Designing a small binder for an actinomycete prolyl isomerase

A tryptophan lies among tyrosines and phenylalanines at the binding site of this peptidyl-prolyl cis-trans isomerase from Actinomycetes, with loops and a strand nearby. The binder is a helical miniprotein of 84 residues. Every structure and outcome described here comes from computational prediction of the interface, with nothing measured.

Target sequence: MHPSPTSRKQKRDTCPACALPEPGASDWMEGMTDTNSKPEVDAPEGPAPVELVIEDIVVGDGPEATPGSTVDVHYLGVEYDSGAEFDSSWSRGQSINFPLAALITGWQEGIPGMKVGGRRKLTVPPHQAYGPAGGGHQLSGKTLIFVIDLLGVS

Starting binder: QSLDELLKILLQAAKHGMMSDNLPNYLLKHIPSIEEFERLIERFRKEVRRYAGSEEEEREMRKKVEGWAEYIRRELERREREQQ

Co-folded model of the target and the binder:
Amino acid sequence: MHPSPTSRKQKRDTCPACALPEPGASDWMEGMTDTNSKPEVDAPEGPAPVELVIEDIVVGDGPEATPGSTVDVHYLGVEYDSGAEFDSSWSRGQSINFPLAALITGWQEGIPGMKVGGRRKLTVPPHQAYGPAGGGHQLSGKTLIFVIDLLGVS
Amino acid sequence: QSLDELLKILLQAAKHGMMSDNLPNYLLKHIPSIEEFERLIERFRKEVRRYAGSEEEEREMRKKVEGWAEYIRRELERREREQQ
């Protein structure tokens, strides 16, 4: 009794004033609200900066990262020019834990001074990320925006 | 850095490649000898299958580590010769 209702008739999925259903229809989602708060990245304004730009979104109150630290972070990375997400620890459901000295230069310079509980936005020029255009990495030549949540230092 | 800590870093770097471009230089700073590096690589080979989420990811992780290892081994050999 079900001819295809694919026409543009007024179905609930075409009601722009309707809010999306809350996750309460299924309680399997409760653990996700306790562990994840993936950031959104605002559209960049103007030409890409030539130097590292560091902007605190949230200033933490825990221990401070130093250049010699090992950091536990969640992060989101997007390309400056396209806005396309190229990587995220949120999509993998697991933070990364790395000594700063093993990470790209923009992070080595941009993360020290963060305190645990903080969120920081780094706009990273190519020379502090994956190098100039033509370098063979898929992100060579690109200015990158990272939003980094510092979860721990050691 | 203990061997266990270096192994964890290596496994994560091989899996999450975007953040790992400085890893070869980090390992060169923290591994005292070719012998210690070969122990790290042996440990990686034993753990990588369990750590990878698929056979394809395991292959990619192994290939990446092999590339780093080739470079690191060469640099450690040069360092040891220069210290002799």
């Amino acid at each position: 009794m079900h001819p295809s209702p694919t026409s543009r008739k007024q179905k609930r999925d075409t009601c722009p004033a309707c809010a999306l259903p809350e996750p309460g229809a299924s309680d399997w989602m409760e653990g996700m609200t306790d562990t994840n708060s993936k950031p959104e990245v605002d559209a960049p304004e103007g030409p890409a900066p030539v130097e590292l730009v560091i902007e605190d979104i949230v200033v933490g109150d825990g221990p401070e990262a130093t250049p010699g630290s090992t950091v536990d972070v969640h992060y989101l990375g997007v390309e400056y020019d396209s806005g396309a997400e190229f990587d995220s620890s949120w999509s993998r459901g697991q933070s990364i834990n790395f000594p700063l000295a093993a990470l790209i230069t923009g992070w080595q310079e941009g993360i020290p001074g963060m305190k645990v509980g903080g969120r920081r936005k780094l706009t990273v020029p190519p020379h502090q990320a994956y190098g100039p255009a033509g370098g063979g990495h898929q992100l060579s030549g690109k200015t990158l925006i990272f939003v980094i949540d510092l979860l721990g230092v050691s | 850095q203990s061997l266990d800590e270096l192994l964890k870093i290596l496994l994560q770097a091989a899996k999450h490649g975007m953040m790992s471009d400085n890893l070869p230089n980090y390992l060169l700073k923290h591994i005292p000898s070719i012998e210690e590096f070969e122990r790290l690589i042996e440990r990686f080979r034993k753990e990588v299958r369990r750590y990878a989420g698929s056979e394809e990811e395991e292959r990619e992780m192994r290939k990446k580590v092999e590339g780093w290892a080739e470079y690191i081994r060469r640099e450690l050999e040069r360092r040891e010769r220069e210290q002799q």

Each mutant is built on the running best, initially the starting binder, and compared with it. Substituted residues always belong to the binder.

Problem. A13, in the binder's first helix, rests against target F98. What does A13->Y do?

Solution. The substitution is predicted to be neutral, and the running best is unchanged. Tyrosine still meets F98 but finds no further partner, so there appears to be room for a ring and little reward for it.

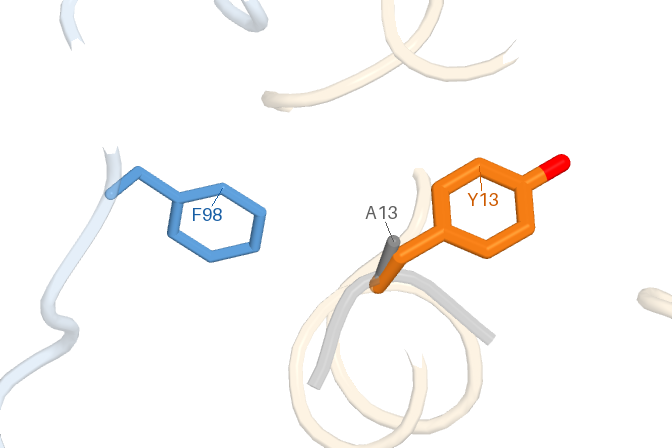
A13->Y beside target F98, with the old side chain in gray, the new one in orange and the target in blue. Only one of the repeated predictions is pictured each time, with dashes for its possible hydrogen bonds; the text follows the consensus of the predictions, so the two can differ.

Problem. What if the same alanine beside target F98 undergoes A13->R?

Solution. The modelled interface deteriorates, and A13 stays. The mutant has no reliable placement on the target. Since tyrosine fits, the likely difficulty is a charge beside a nonpolar ring, rather than size.

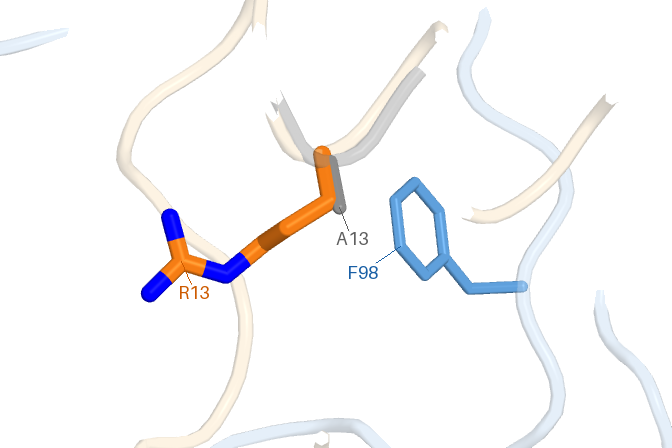
A13->R near target F98, with the mutant overlaid on the earlier pose.

Problem. Binder M19 nestles among target Y75, W107 and F146. Binder N22 touches target A102 and L103 and hydrogen-bonds to the L103 backbone. How do M19->K and N22->F fare together?

Solution. Predicted affinity falls sharply, and the pair is discarded. The model cannot settle on a binding arrangement. Lysine would bring charge into an aromatic pocket and phenylalanine cannot make asparagine's hydrogen bond, so either could be responsible.

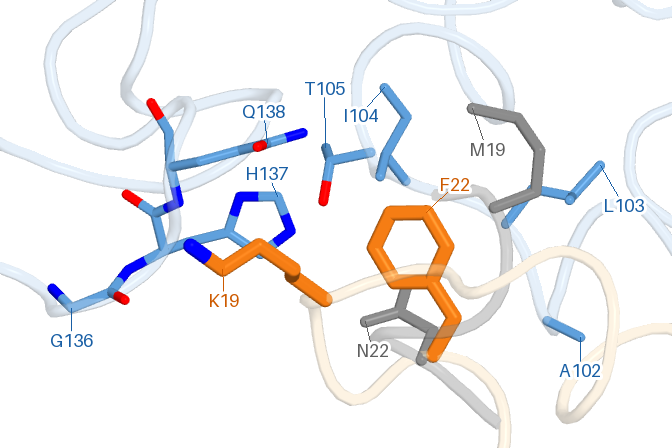
M19->K and N22->F overlaid on the earlier pose, near target A102 to T105 and G136 to Q138.

Problem. H16, in a binder loop, hydrogen-bonds to target R92 and touches R92 and I96, while binder D21 leans on target Y130. What follows from H16->S with D21->Y?

Solution. Predicted affinity holds about level, and neither is kept. Serine only grazes R92, and tyrosine brushes target I104 and Y130. The original contacts may matter little, or the two effects may cancel.

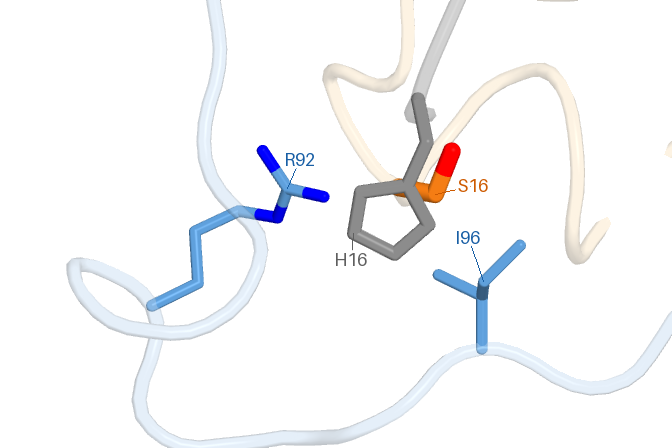
H16->S beside target R92 and I96.

Problem. Binder Q12 lies along target N97 and F98, hydrogen-bonding to the N97 backbone. Binder L23 just reaches target A102. What is the effect of Q12->H with L23->H?

Solution. By the model, this mutant is far less likely to bind, and it is dropped. Its position on the target is uncertain. The shorter, stiffer histidine may miss glutamine's backbone bond, or losing leucine may disturb the binder's own packing.

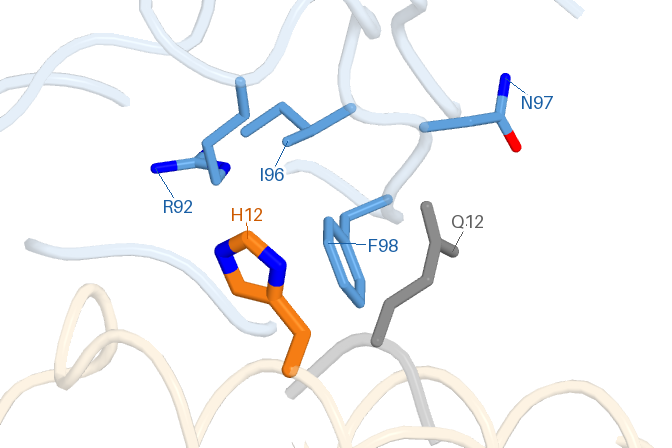
Q12->H near target R92, I96, N97 and F98.

Problem. W68, in the binder's fourth helix, has no lasting contact with the target. What does W68->A do?

Solution. The modelled interface improves, and this becomes the running best. Alanine also stays clear of the target, but the binder shifts. Its M18 gains target F98 and W107 while giving up L139 and a backbone hydrogen bond to Y130, and its M19 leaves W107. Removing a bulky ring plausibly lets the helices and loop settle differently.

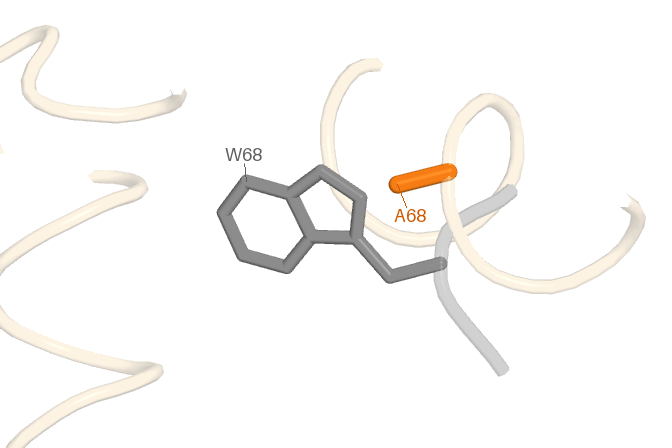
W68->A, with no target residue close enough to draw.

Problem. Binder H16 still touches target R92 and I96 and hydrogen-bonds to R92. How does H16->F compare?

Solution. The prediction is essentially unchanged, so histidine remains. Phenylalanine keeps the contact with both residues without the hydrogen bond, suggesting that this bond contributes little.

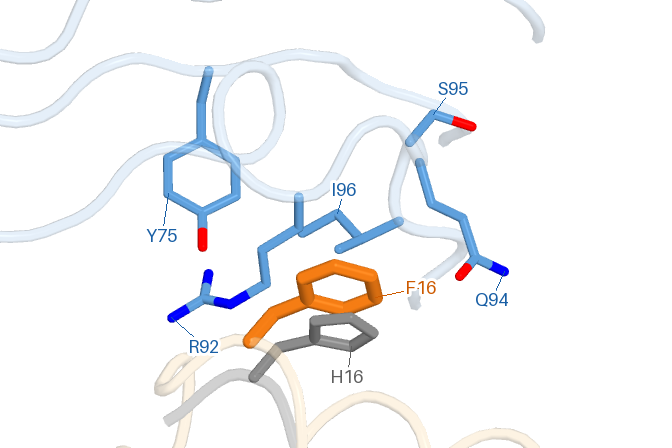
H16->F among target Y75, R92, Q94, S95 and I96.

Problem. Binder I9 sits against target F98 and P99, and binder N22 touches target L103 and bonds to its backbone. What happens with I9->V and N22->W?

Solution. The pair is predicted to be strongly deleterious and is set aside. No dependable pose emerges. Valine offers less nonpolar surface, and tryptophan replaces a small polar group with a large ring. Both mutants so far with an aromatic residue at 22 fare badly, though each carries a second substitution.

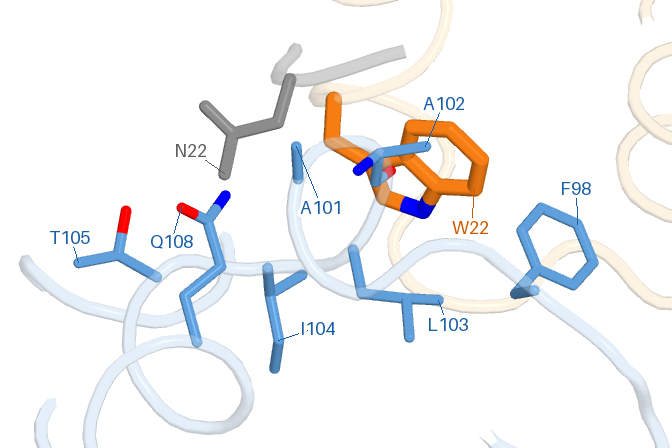
N22->W overlaid on the earlier pose, near target F98, A101 to T105 and Q108.

Problem. Binder H16 contacts target R92 and I96, whereas A69, in the fourth helix, has no steady target partner. What do H16->S and A69->L give?

Solution. Predicted affinity rises, and both enter the running best. Serine lightly touches target Y75, D87 and R92, and leucine remains off the interface. Binder M18 gains target Y75 and binder S20 gains L103, while binder A13 and M18 lose F98. A smaller loop residue or fuller internal packing might reseat the loop, but neither substitution is tested alone.

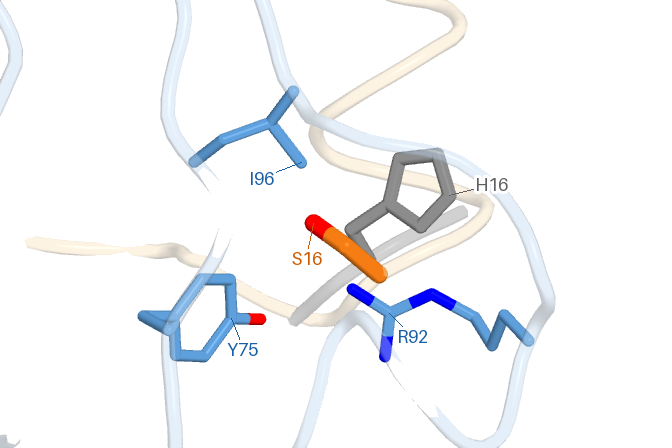
H16->S with target Y75, R92 and I96.

Problem. Binder I9 covers target F98 and P99, while E42, in the third helix, makes no steady target contact. What comes of I9->L with E42->R?

Solution. By the model, the mutant is more likely to bind, and both substitutions carry forward. Leucine keeps the same partners, and arginine gains none. Binder A13 regains F98, and binder S20 loses target L103. Leucine's shape and helix preference may help, as might the charge reversal, so the credit cannot be assigned.

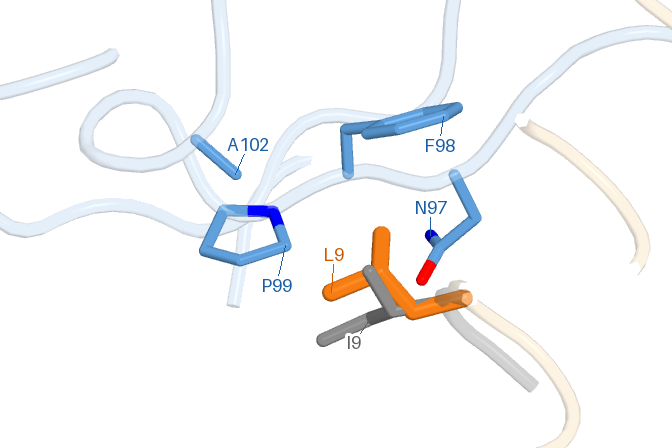
I9->L beside target N97, F98, P99 and A102.

Problem. The backbone of binder loop residue G17 hydrogen-bonds to target D87 and Y130. What does G17->K do?

Solution. The substitution is predicted to be beneficial and joins the running best. Lysine keeps the backbone bond to D87 and also lies against that residue, while the Y130 bond passes to the binder's M18 backbone. Binder S20 regains target L103 but loses a bond to the A102 backbone, and binder A13 leaves F98. Positive charge near an aspartate probably helps, and replacing glycine may steady the loop.

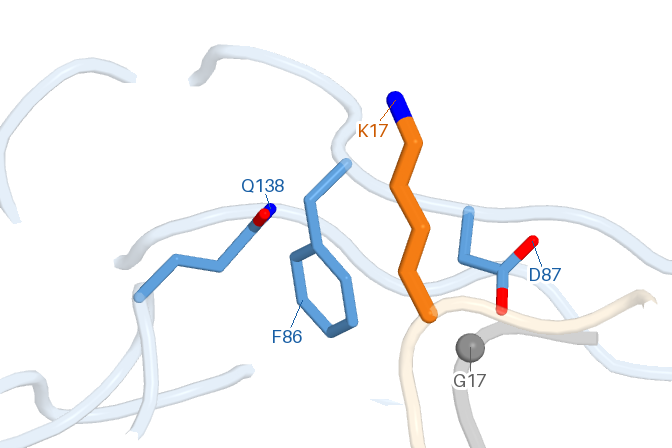
G17->K near target F86, D87 and Q138.

Problem. Binder N22 now touches target A102 and hydrogen-bonds to the L103 backbone. How does N22->M fare?

Solution. Predicted affinity falls, so asparagine stays. Methionine contacts A102 and L103 but cannot supply the bond. Binder K15 loses target R92, and new contacts from binder S16, S20 and L23 do not compensate. Every replacement tried at 22 removes the backbone bond, making its loss a plausible common cause.

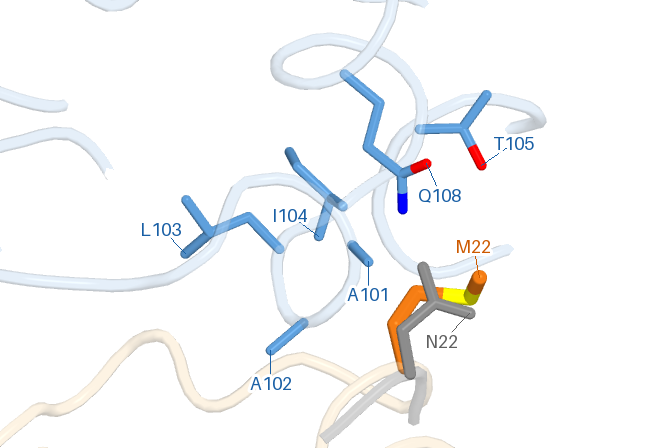
N22->M beside target A101 to T105 and Q108.

Problem. Binder D21 no longer has a steady target partner. What does D21->Y do alone?

Solution. The modelled interface is about as good as before, and the substitution is not adopted. Tyrosine reaches target Y130 and H137, and binder S20 bonds to the target I104 backbone. Added contact evidently need not bring a predicted gain.

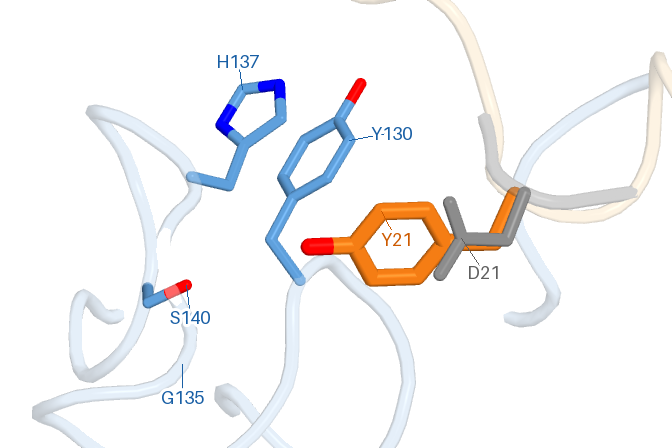
D21->Y near target Y130, G135, H137 and S140.

Problem. Binder S20 touches target L103 and I104, next to the unengaged D21. What results from S20->I with D21->Y?

Solution. The modelled interface deteriorates greatly, and the running best stands. Isoleucine reaches target Y75, L103, W107 and F146, and its backbone bonds to I104 and Y130, while tyrosine makes only glancing contacts. As D21->Y alone is neutral, S20->I is implicated, at least in this pairing. The contacts do not explain the loss, though isoleucine may compete with binder M18 for the aromatic pocket.

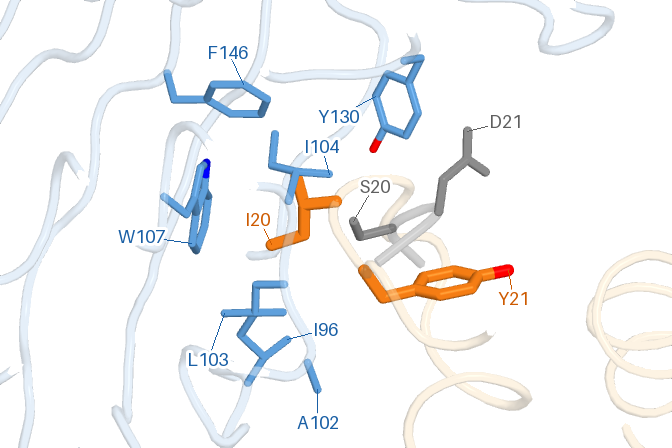
S20->I and D21->Y with the old binder overlaid on the new pose, among target residues including L103, W107, Y130 and F146.

Problem. Neither binder D21 nor I34, in the third helix, holds a steady target contact. What about D21->Y with I34->V?

Solution. The combination is predicted to be deleterious and is not kept. Tyrosine skims target Y130 and H137, and valine stays off the interface. Given the neutral result for D21->Y alone, the smaller valine probably matters, perhaps by loosening the binder's core.

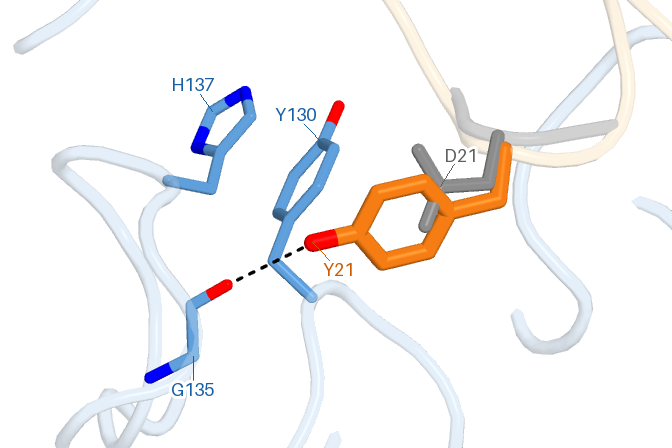
D21->Y beside target Y130, G135 and H137.

Problem. F37, also in the binder's third helix, has no steady contact with the target. What does F37->A do?

Solution. The model makes this mutant less likely to bind, so phenylalanine remains. Alanine gains no target partner. Binder A13, K17 and S20 pick up target F98, Q138 and the A102 backbone, respectively, while S20 loses L103. These exchanges offer no clear explanation, but the ring may support the fold.

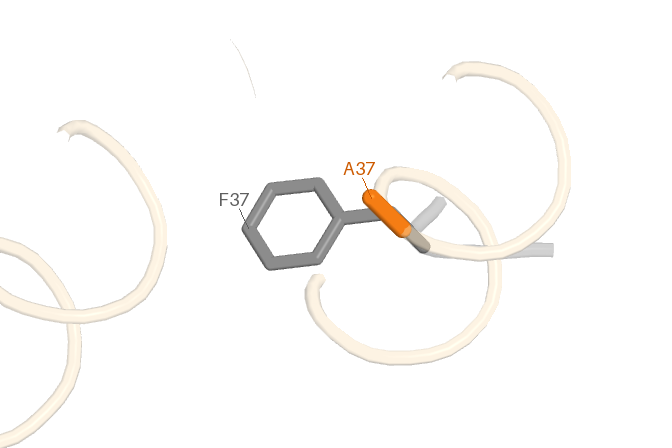
F37->A, with no target residue near enough to show.

The best design overall carries I9->L, H16->S, G17->K, E42->R, W68->A and A69->L. Its interface is confidently modelled, and its predicted affinity is far above that of the starting binder.

Final binder: QSLDELLKLLLQAAKSKMMSDNLPNYLLKHIPSIEEFERLIRRFRKEVRRYAGSEEEEREMRKKVEGALEYIRRELERREREQQ

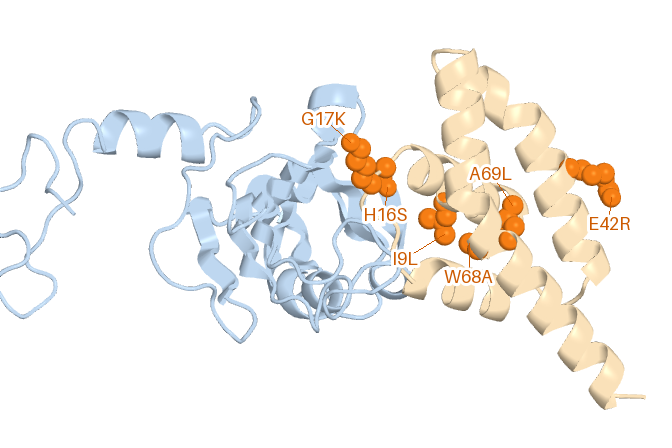
The final complex, with the target in pale blue, the binder in pale orange and the changed side chains as orange spheres.

The predictions favor a binder that combines nonpolar contact with hydrogen bonds to the target's backbone. Methionine at binder position 18 occupies the pocket of target Y75, W107 and F146, while binder L9 covers target F98 and P99, and binder Y26 covers P99, A101 and A102. Asparagine at binder 22 bonds to the target L103 backbone, and glutamine at 12 to that of N97, with the clearer evidence for asparagine. In the loop, the model favors lysine at 17 beside target D87 and a small serine at 20 against L103 and I104. Binder positions 16 and 21 appear tolerant.

The predictions disfavor arginine at binder 13, nonpolar replacements at 22 and, at least alongside Y21, isoleucine at 20. Away from the interface, they favor keeping the binder's I34 and F37 but trimming residue 68 to alanine, so positions without steady target contact also need to be judged individually.